# Mutating a nanobody against a GIY-YIG nuclease family protein

The target is a GIY-YIG nuclease family protein from a Marinimicrobia bacterium.

Target sequence: MAHFVYILKSKQNNWNYVGMTDNVNKRIRLHNNGHVKSTKPYAPFDLIFVEEFPTRELARFREKYYKTGFGKKVWMKKVRDGLKIYLNFQVAWGP

Starting nanobody, numbered sequentially along the chain: QVQLQESGGGLVQPGGSLRLSCAASGDISAIQFVGWYRQAPGHQRELVAVKPVIGSPKYTESVKGRFTISRDNARKMVYLQMNSLKPEDTAVYYCNAGLILFGALGPYIRDYWGQGTQVTVSS

Computed backbone of the complex, before any changes:
Amino acid sequence: MAHFVYILKSKQNNWNYVGMTDNVNKRIRLHNNGHVKSTKPYAPFDLIFVEEFPTRELARFREKYYKTGFGKKVWMKKVRDGLKIYLNFQVAWGP
Amino acid sequence: QVQLQESGGGLVQPGGSLRLSCAASGDISAIQFVGWYRQAPGHQRELVAVKPVIGSPKYTESVKGRFTISRDNARKMVYLQMNSLKPEDTAVYYCNAGLILFGALGPYIRDYWGQGTQVTVSS
């Protein structure tokens, strides 16, 4: 079973949320329906980052790290580079 | 999970305009980017436009200033406004949407594709 660390950006505020889940789609729907107490005031959200882990313990460690100042710089770089990564995959895809 | 269906293609004279639509069905909660690709006969499929949820849209050089990608999440729609069309824009246009995952072996893409809609610009 895969475990995920995800990051949401509020559509209305300059605010981010770091969480973990084994079901990304379900969890994002809960946030966007206002069913997560800690994030309700900042809904709705965009999903801006997903990272996959083979164990819950690795996901929890990464989640905690991403909530630190240094960890934030790391995931922000990955998000910023994400479009570059996508475009590199598209260049490698021929017909 | 996610299904994409394009519409709005057709025949248009050079200099004309078309608006392509892409309807999404299923659970789009995890979608991080939307895009349009095109493929002319005898050519490789090429990126036309991509819009990540964070950041500005990007366009291939040949369509900059003429094409605009947009997204309406409430209606589950992606659009491509195509202005000042040229015969070189003739192709099947495909809608694409997905997310980037970071895994143990590096980043990879989970994405979905529509069936395509024909755009023909006839001189």
């Amino acid at each position: 079973m895969a475990h995920f660390v995800y990051i949401l950006k509020s559509k209305q505020n300059n605010w981010n949320y770091v969480g973990m889940t084994d079901n990304v789609n379900k969890r994002i729907r809960l946030h966007n329906n206002g069913h997560v107490k800690s994030t309700k005031p900042y809904a709705p959200f965009d999903l801006i980052f997903v990272e996959e882990f083979p164990t819950r313990e690795l996901a929890r460690f990464r989640e905690k790290y991403y909530k630190t100042g240094f960890g934030k710089k790391v995931w922000m770089k990955k998000v910023r580079d994400g479009l570059k990564i996508y475009l590199n995959f598209q260049v490698a895809w021929g017909p | 999970q996610v299904q994409l269906q394009e519409s709005g293609g057709g025949l248009v004279q050079p200099g004309g305009s078309l608006r392509l639509s892409c309807a999404a069905s299923g659970d789009i909660s995890a979608i991080q980017f939307v895009g349009w690709y095109r493929q002319a006969p005898g050519h490789q499929r090429e990126l036309v436009a991509v819009k990540p949820v964070i950041g500005s849209p990007k366009y291939t050089e040949s369509v900059k200033g003429r094409f605009t990608i947009s997204r309406d999440n409430a209606r589950k729609m992606v659009y491509l406004q195509m202005n000042s069309l040229k015969p070189e824009d003739t192709a099947v246009y495909y809608c694409n949407a997905g997310l980037i995952l970071f895994g143990a072996l590096g980043p990879y893409i989970r994405d979905y594709w529509g069936q395509g809609t024909q755009v023909t610009v006839s001189s």

Every structure and binding outcome here comes from computation rather than experiment.

## Glutamate in place of Pro107

Binder Pro107, in CDR3, rests against target Ile85. Does glutamate here hurt or help binding?

It is predicted to help, and this mutant becomes the running best. Glu107 keeps the Ile85 contact and also reaches target Phe89, probably because its side chain is longer. Contacts elsewhere along that target helix shift too.

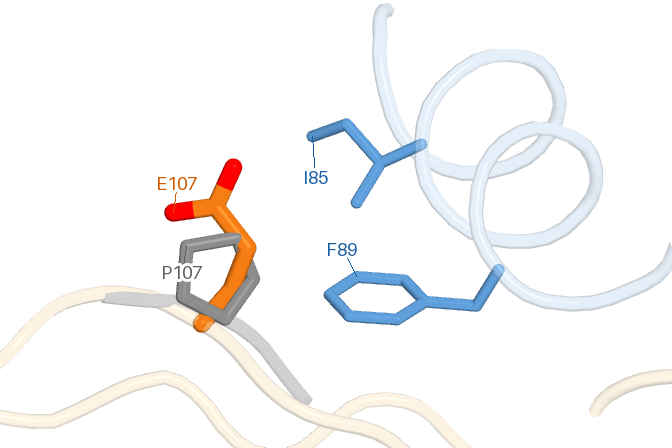
Glutamate (orange) in place of Pro107 (gray), with target Ile85 and Phe89 in blue. Dashes in these pictures mark polar contacts in a single prediction; the description keeps to bonds found in a majority of the models.

## Aspartate in place of Ser29, glutamine in place of Lys58

Ser29 in CDR1 touches target Ile28, and Lys58 in CDR2 touches target Leu83. What would you expect from aspartate and glutamine, respectively?

Expect roughly unchanged binding, so neither is kept. Both new residues retain the old partners, suggesting that these hydrophobic contacts depend little on charge.

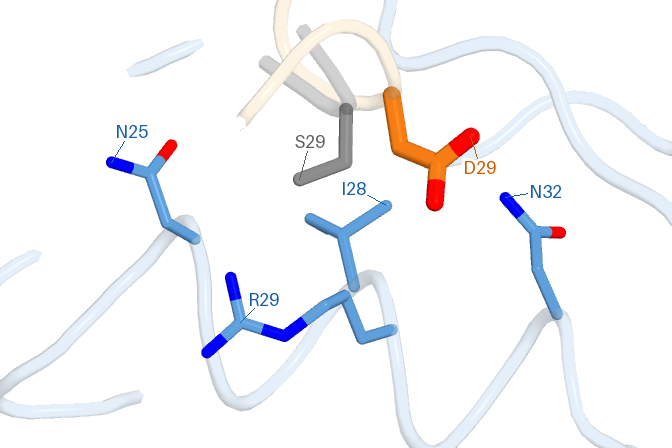
Aspartate in place of Ser29, with target Asn25, Ile28, Arg29 and Asn32.

## Arginine in place of Ser29, lysine in place of Gly103

Binder Ser29 meets target Ile28, while Gly103 in CDR3 only grazes target Glu51 and Glu52. Is arginine at 29 with lysine at 103 a neutral change?

No, it is predicted to be highly detrimental. The arginine still touches Ile28 and the lysine lies against Glu52, but contacts with target Gly82 and Leu87 are lost. Repulsion from the target's own Arg29 or the loss of glycine's flexibility could be responsible.

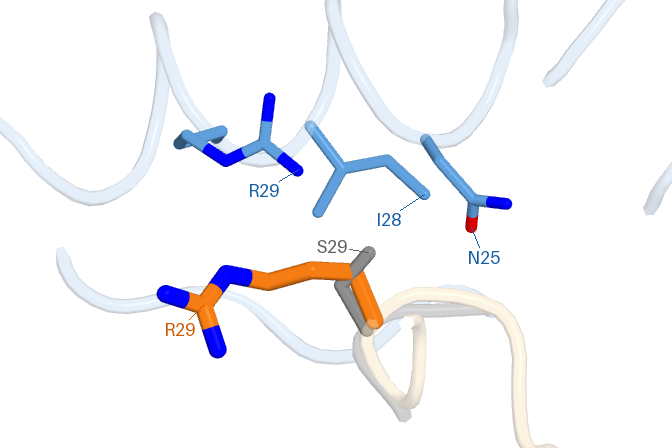
Arginine in place of Ser29, with target Asn25, Ile28 and Arg29.

## Tyrosine in place of Phe102

Phe102 in CDR3 nestles among target Phe49, Glu51, Lys78 and Ile85, and its backbone hydrogen-bonds to that of target Val50 and Glu52. How would you characterise the effect of tyrosine?

It is neutral: predicted binding is essentially unaltered, and phenylalanine stays. Tyr102 preserves the backbone pairing and adds a hydrogen bond to the Lys78 backbone, but loses Ile85. Gain and loss may cancel.

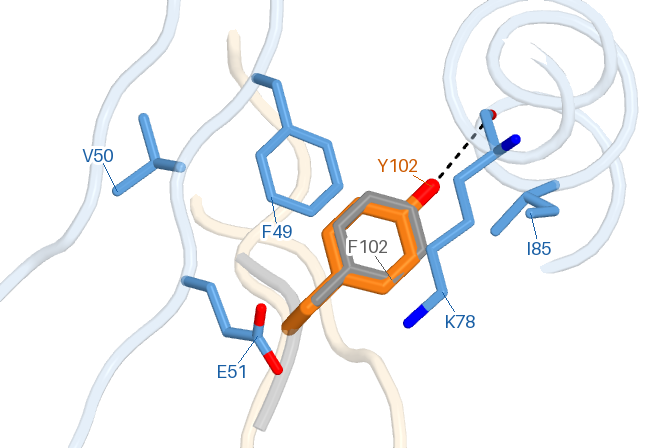
Tyrosine in place of Phe102, with target Phe49, Val50, Glu51, Lys78 and Ile85.

## Threonine in place of Gly103

Binder Gly103 makes only glancing contact with target Glu51 and Glu52. Can threonine here be regarded as beneficial?

No, it is modelled as detrimental. Thr103 merely brushes Glu52, and the binder loses hydrogen bonds from Asn96, Gly98 and Tyr108, though Tyr37 gains one. Glycine may allow a loop shape that a branched residue disfavours.

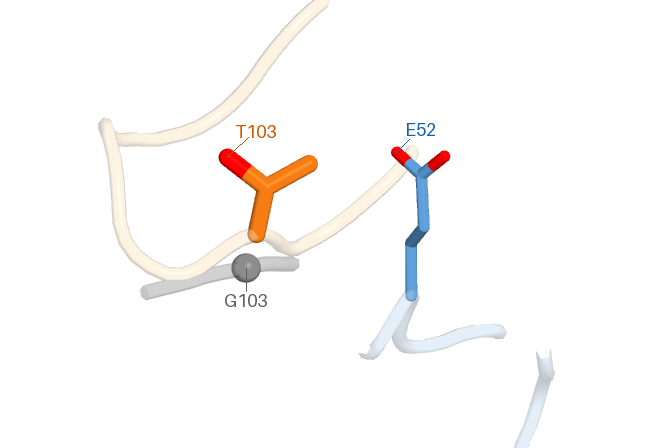
Threonine in place of Gly103, with target Glu52.

## Leucine in place of Ala30

Ala30 in CDR1 scarcely reaches target Val24, Asn25, Ile28 and Leu47. Does leucine hurt or help?

Neither, in the prediction, so alanine stays. Leu30 settles against target Val24, Asn25 and Leu47; the contacts do not explain why this closer fit brings no gain.

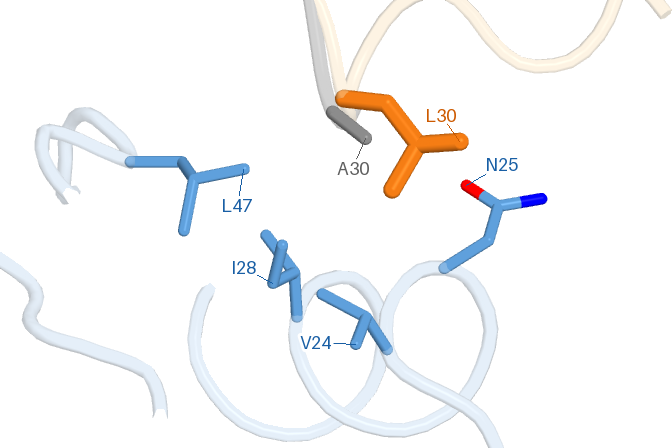
Leucine in place of Ala30, with target Val24, Asn25, Ile28 and Leu47.

## Phenylalanine in place of Gly98

The backbone of Gly98 in CDR3 hydrogen-bonds to target Tyr86. What would you expect from phenylalanine?

Expect much weaker binding. The ring meets target Tyr86 and Phe89, but the hydrogen bond disappears and CDR1 loses packing against target Asn25 and Ile28. The added bulk probably shifts how the binder sits.

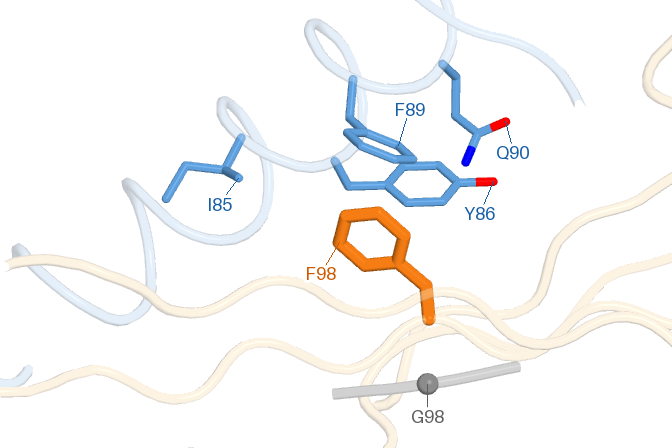
Phenylalanine in place of Gly98, with target Ile85, Tyr86, Phe89 and Gln90.

## Aspartate in place of Asn96

Asn96 in CDR3 hydrogen-bonds to target Tyr86 and Gln90. Is aspartate a neutral change?

No, it is computed to be detrimental. Asp96 keeps the bond to Tyr86 but not to Gln90. Other mutants lose the Gln90 bond without predicted harm, so the cost may lie in placing a charge within the interface.

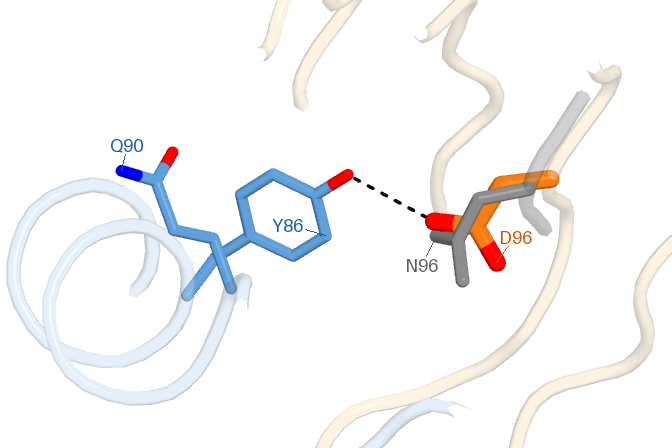
Aspartate in place of Asn96, with target Tyr86 and Gln90.

## Aspartate in place of Leu99, serine in place of Glu107

In CDR3, Leu99 skims target Leu47, Val50 and Tyr86, while Glu107 lies against target Ile85 and Phe89. How would you characterise aspartate at 99 with serine at 107?

The pair is unfavourable: predicted binding suffers. Asp99 only grazes Tyr86, and Ser107 hardly reaches Ile85 or Phe89. Serine may be too short, and aspartate may suit its nonpolar surroundings poorly; their effects cannot be separated.

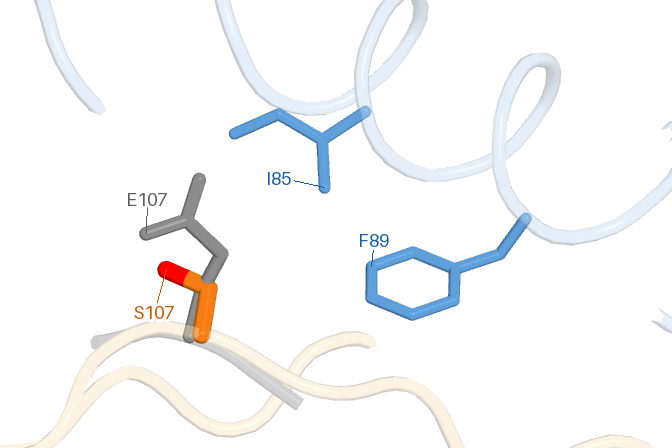
Serine in place of Glu107, with target Ile85 and Phe89.

## Threonine in place of Asp27

Asp27 in CDR1 forms a salt bridge with target Arg29 and a hydrogen bond with target Asn25. Can threonine be regarded as beneficial?

No, predicted binding falls sharply. Thr27 offers only a backbone hydrogen bond to Arg29. Binder Ser29 picks up contacts with both target residues, but these apparently cannot replace the carboxylate's interactions.

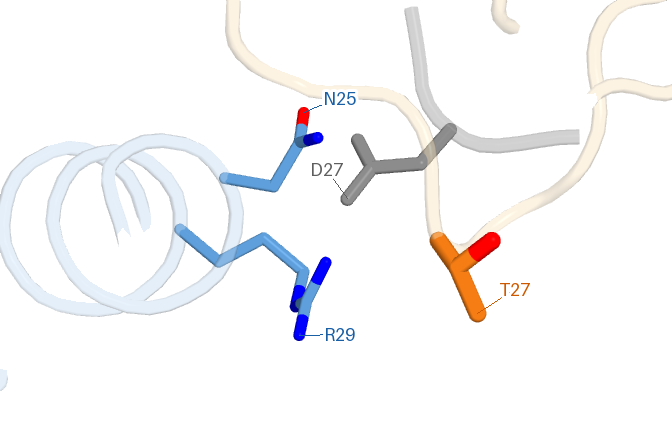
Threonine in place of Asp27, with target Asn25 and Arg29.

## Arginine in place of Ile100

Ile100 in CDR3 sits against Gly82, Ile85 and Tyr86 on a target helix. Does arginine hurt or help?

It hurts badly in the model. Arg100 touches Gly82 and hydrogen-bonds to the backbone of target Lys78, but leaves Ile85 and Tyr86. This patch seems to need a compact hydrophobic partner.

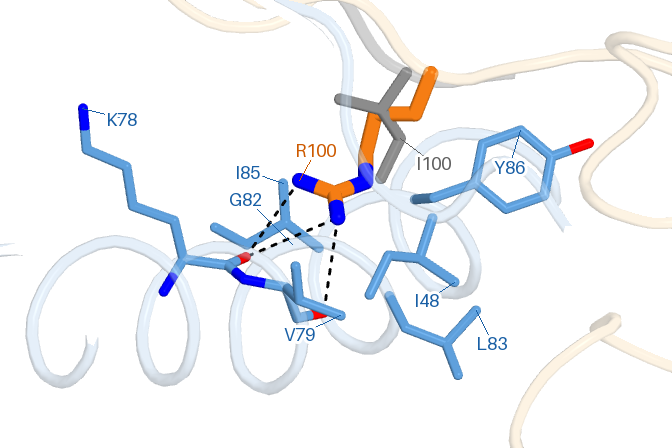
Arginine in place of Ile100, with target residues including Lys78, Gly82, Ile85 and Tyr86.

## Proline in place of Val53, lysine in place of Ser56

In CDR2, Val53 touches target Asp46, while Ser56 has no lasting partner on the target. What would you expect from proline at 53 with lysine at 56?

Expect stronger binding, probably; both mutations join Glu107 in the running best. Pro53 contacts target Ile48 instead, and Lys56 stays free. Binder Ile54 now reaches target Val79, and binder Ser29 reaches target Asn25. Proline may hold the loop in a useful shape, but neither mutation is tested alone.

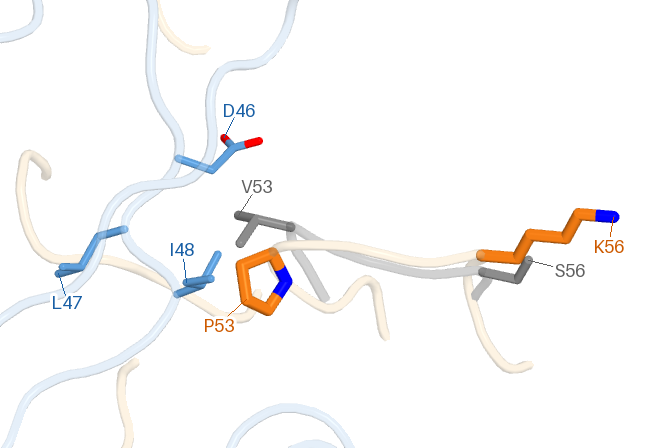
Proline in place of Val53 and lysine in place of Ser56, with target Asp46, Leu47 and Ile48.

## Glutamate in place of Ser29, serine in place of Ala104

Binder Ser29 now touches target Asn25 and Ile28, and Ala104 in CDR3 brushes target Glu52. Is glutamate at 29 with serine at 104 a neutral change?

Yes, it is predicted to be neutral, and neither is kept. Ser104 remains peripheral. Glu29 adds a salt bridge to target Arg29 and a backbone hydrogen bond to Asn25, but binder Asp27 loses a hydrogen bond to Asn25. The two acids may compete for partners.

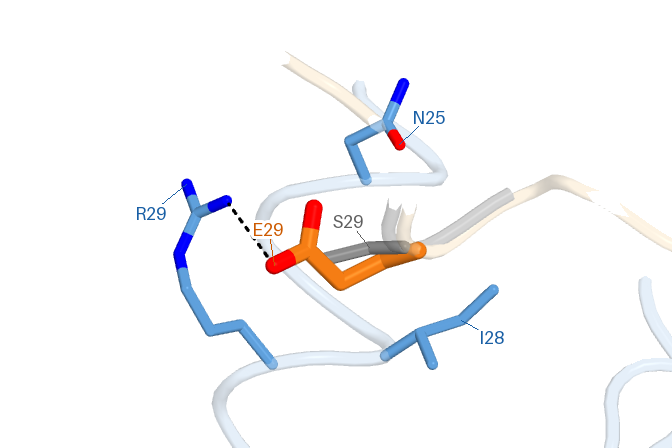
Glutamate in place of Ser29, with target Asn25, Ile28 and Arg29.

## Phenylalanine in place of Ser29

With binder Ser29 still against target Asn25 and Ile28, how would you characterise the effect of phenylalanine?

It is neutral: modelled binding hardly moves, and serine stays. Phe29 only skims Asn25, suggesting that packing at this position contributes little.

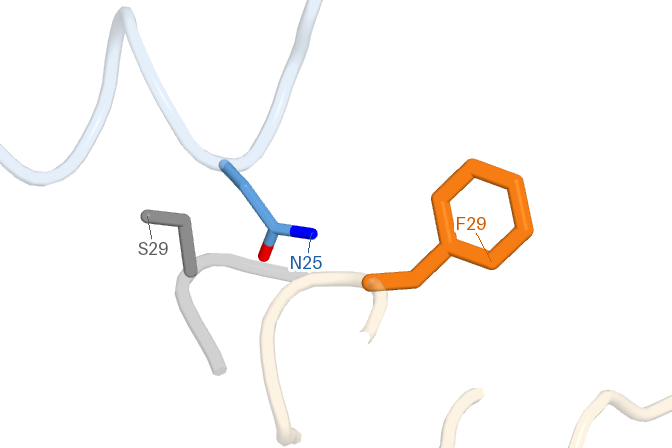
Phenylalanine in place of Ser29, with target Asn25 and the old binder overlaid on the new pose.

## Leucine in place of Gln32, proline in place of Ile109

Gln32 in CDR1 contacts target Leu47, and Ile109 in CDR3 contacts target Tyr86 and Phe89. Can leucine at 32 with proline at 109 be regarded as beneficial?

No, the pair is predicted to be detrimental. Leu32 adds target Ile48, but Pro109 loses Tyr86, and binder Tyr37 loses its hydrogen bond to target Gln90. Proline may cover the aromatic patch less well, though either mutation could be responsible.

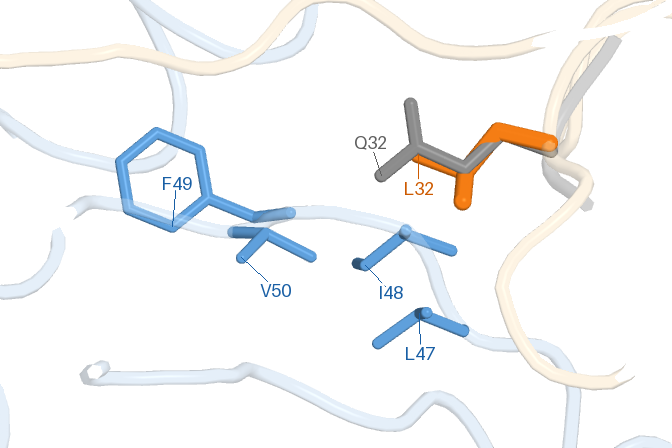
Leucine in place of Gln32, with target Leu47, Ile48, Phe49 and Val50.

## Leucine in place of Asn96, valine in place of Phe102

Binder Asn96 hydrogen-bonds to target Tyr86 and Gln90, while binder Phe102 spans target Phe49, Glu51, Lys78 and Ile85. Do leucine at 96 and valine at 102 hurt or help?

Together they hurt predicted binding severely. Leu96 loses both hydrogen bonds. Val102 keeps the strand contacts and backbone pairing but no longer reaches Lys78 or Ile85 on the helix. Both losses plausibly contribute.

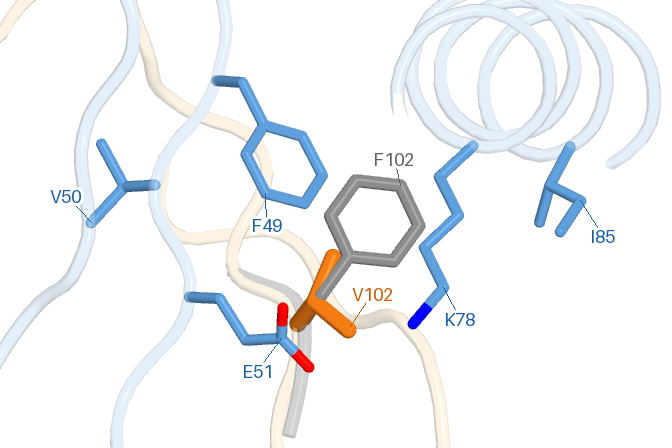
Valine in place of Phe102, with target Phe49, Val50, Glu51, Lys78 and Ile85.

## What this target wants from a binder

The best design overall has glutamate in place of Pro107, proline in place of Val53 and lysine in place of Ser56. It is predicted to bind far better than the starting nanobody, with a confidently modelled interface.

Final sequence: QVQLQESGGGLVQPGGSLRLSCAASGDISAIQFVGWYRQAPGHQRELVAVKPPIGKPKYTESVKGRFTISRDNARKMVYLQMNSLKPEDTAVYYCNAGLILFGALGEYIRDYWGQGTQVTVSS

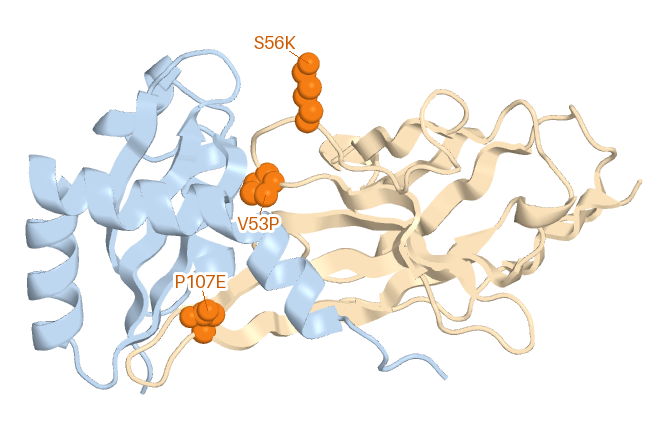
The final complex, with the target pale blue, the binder pale orange and the mutated side chains as orange spheres.

The predictions favour a CDR3 that grips both a target strand and the neighbouring helix. That calls for an aromatic ring at binder position 102 to bridge them, and hydrophobic side chains at 100 and 109 against target Ile85, Tyr86 and Phe89. Position 107 does best with enough reach to meet Phe89, as glutamate has. A neutral amide suits 96, and glycine suits 98 and 103.

Outside CDR3, they favour aspartate at binder position 27, facing target Arg29, and the pairing of Pro53 with Lys56 in CDR2. Binder position 29 accepts several side chains without evident gain.

The predictions argue against charge at 96 or 100, bulk at either glycine, and removing the acid at 27. New contacts alone do not ensure a predicted gain, particularly when they displace existing ones.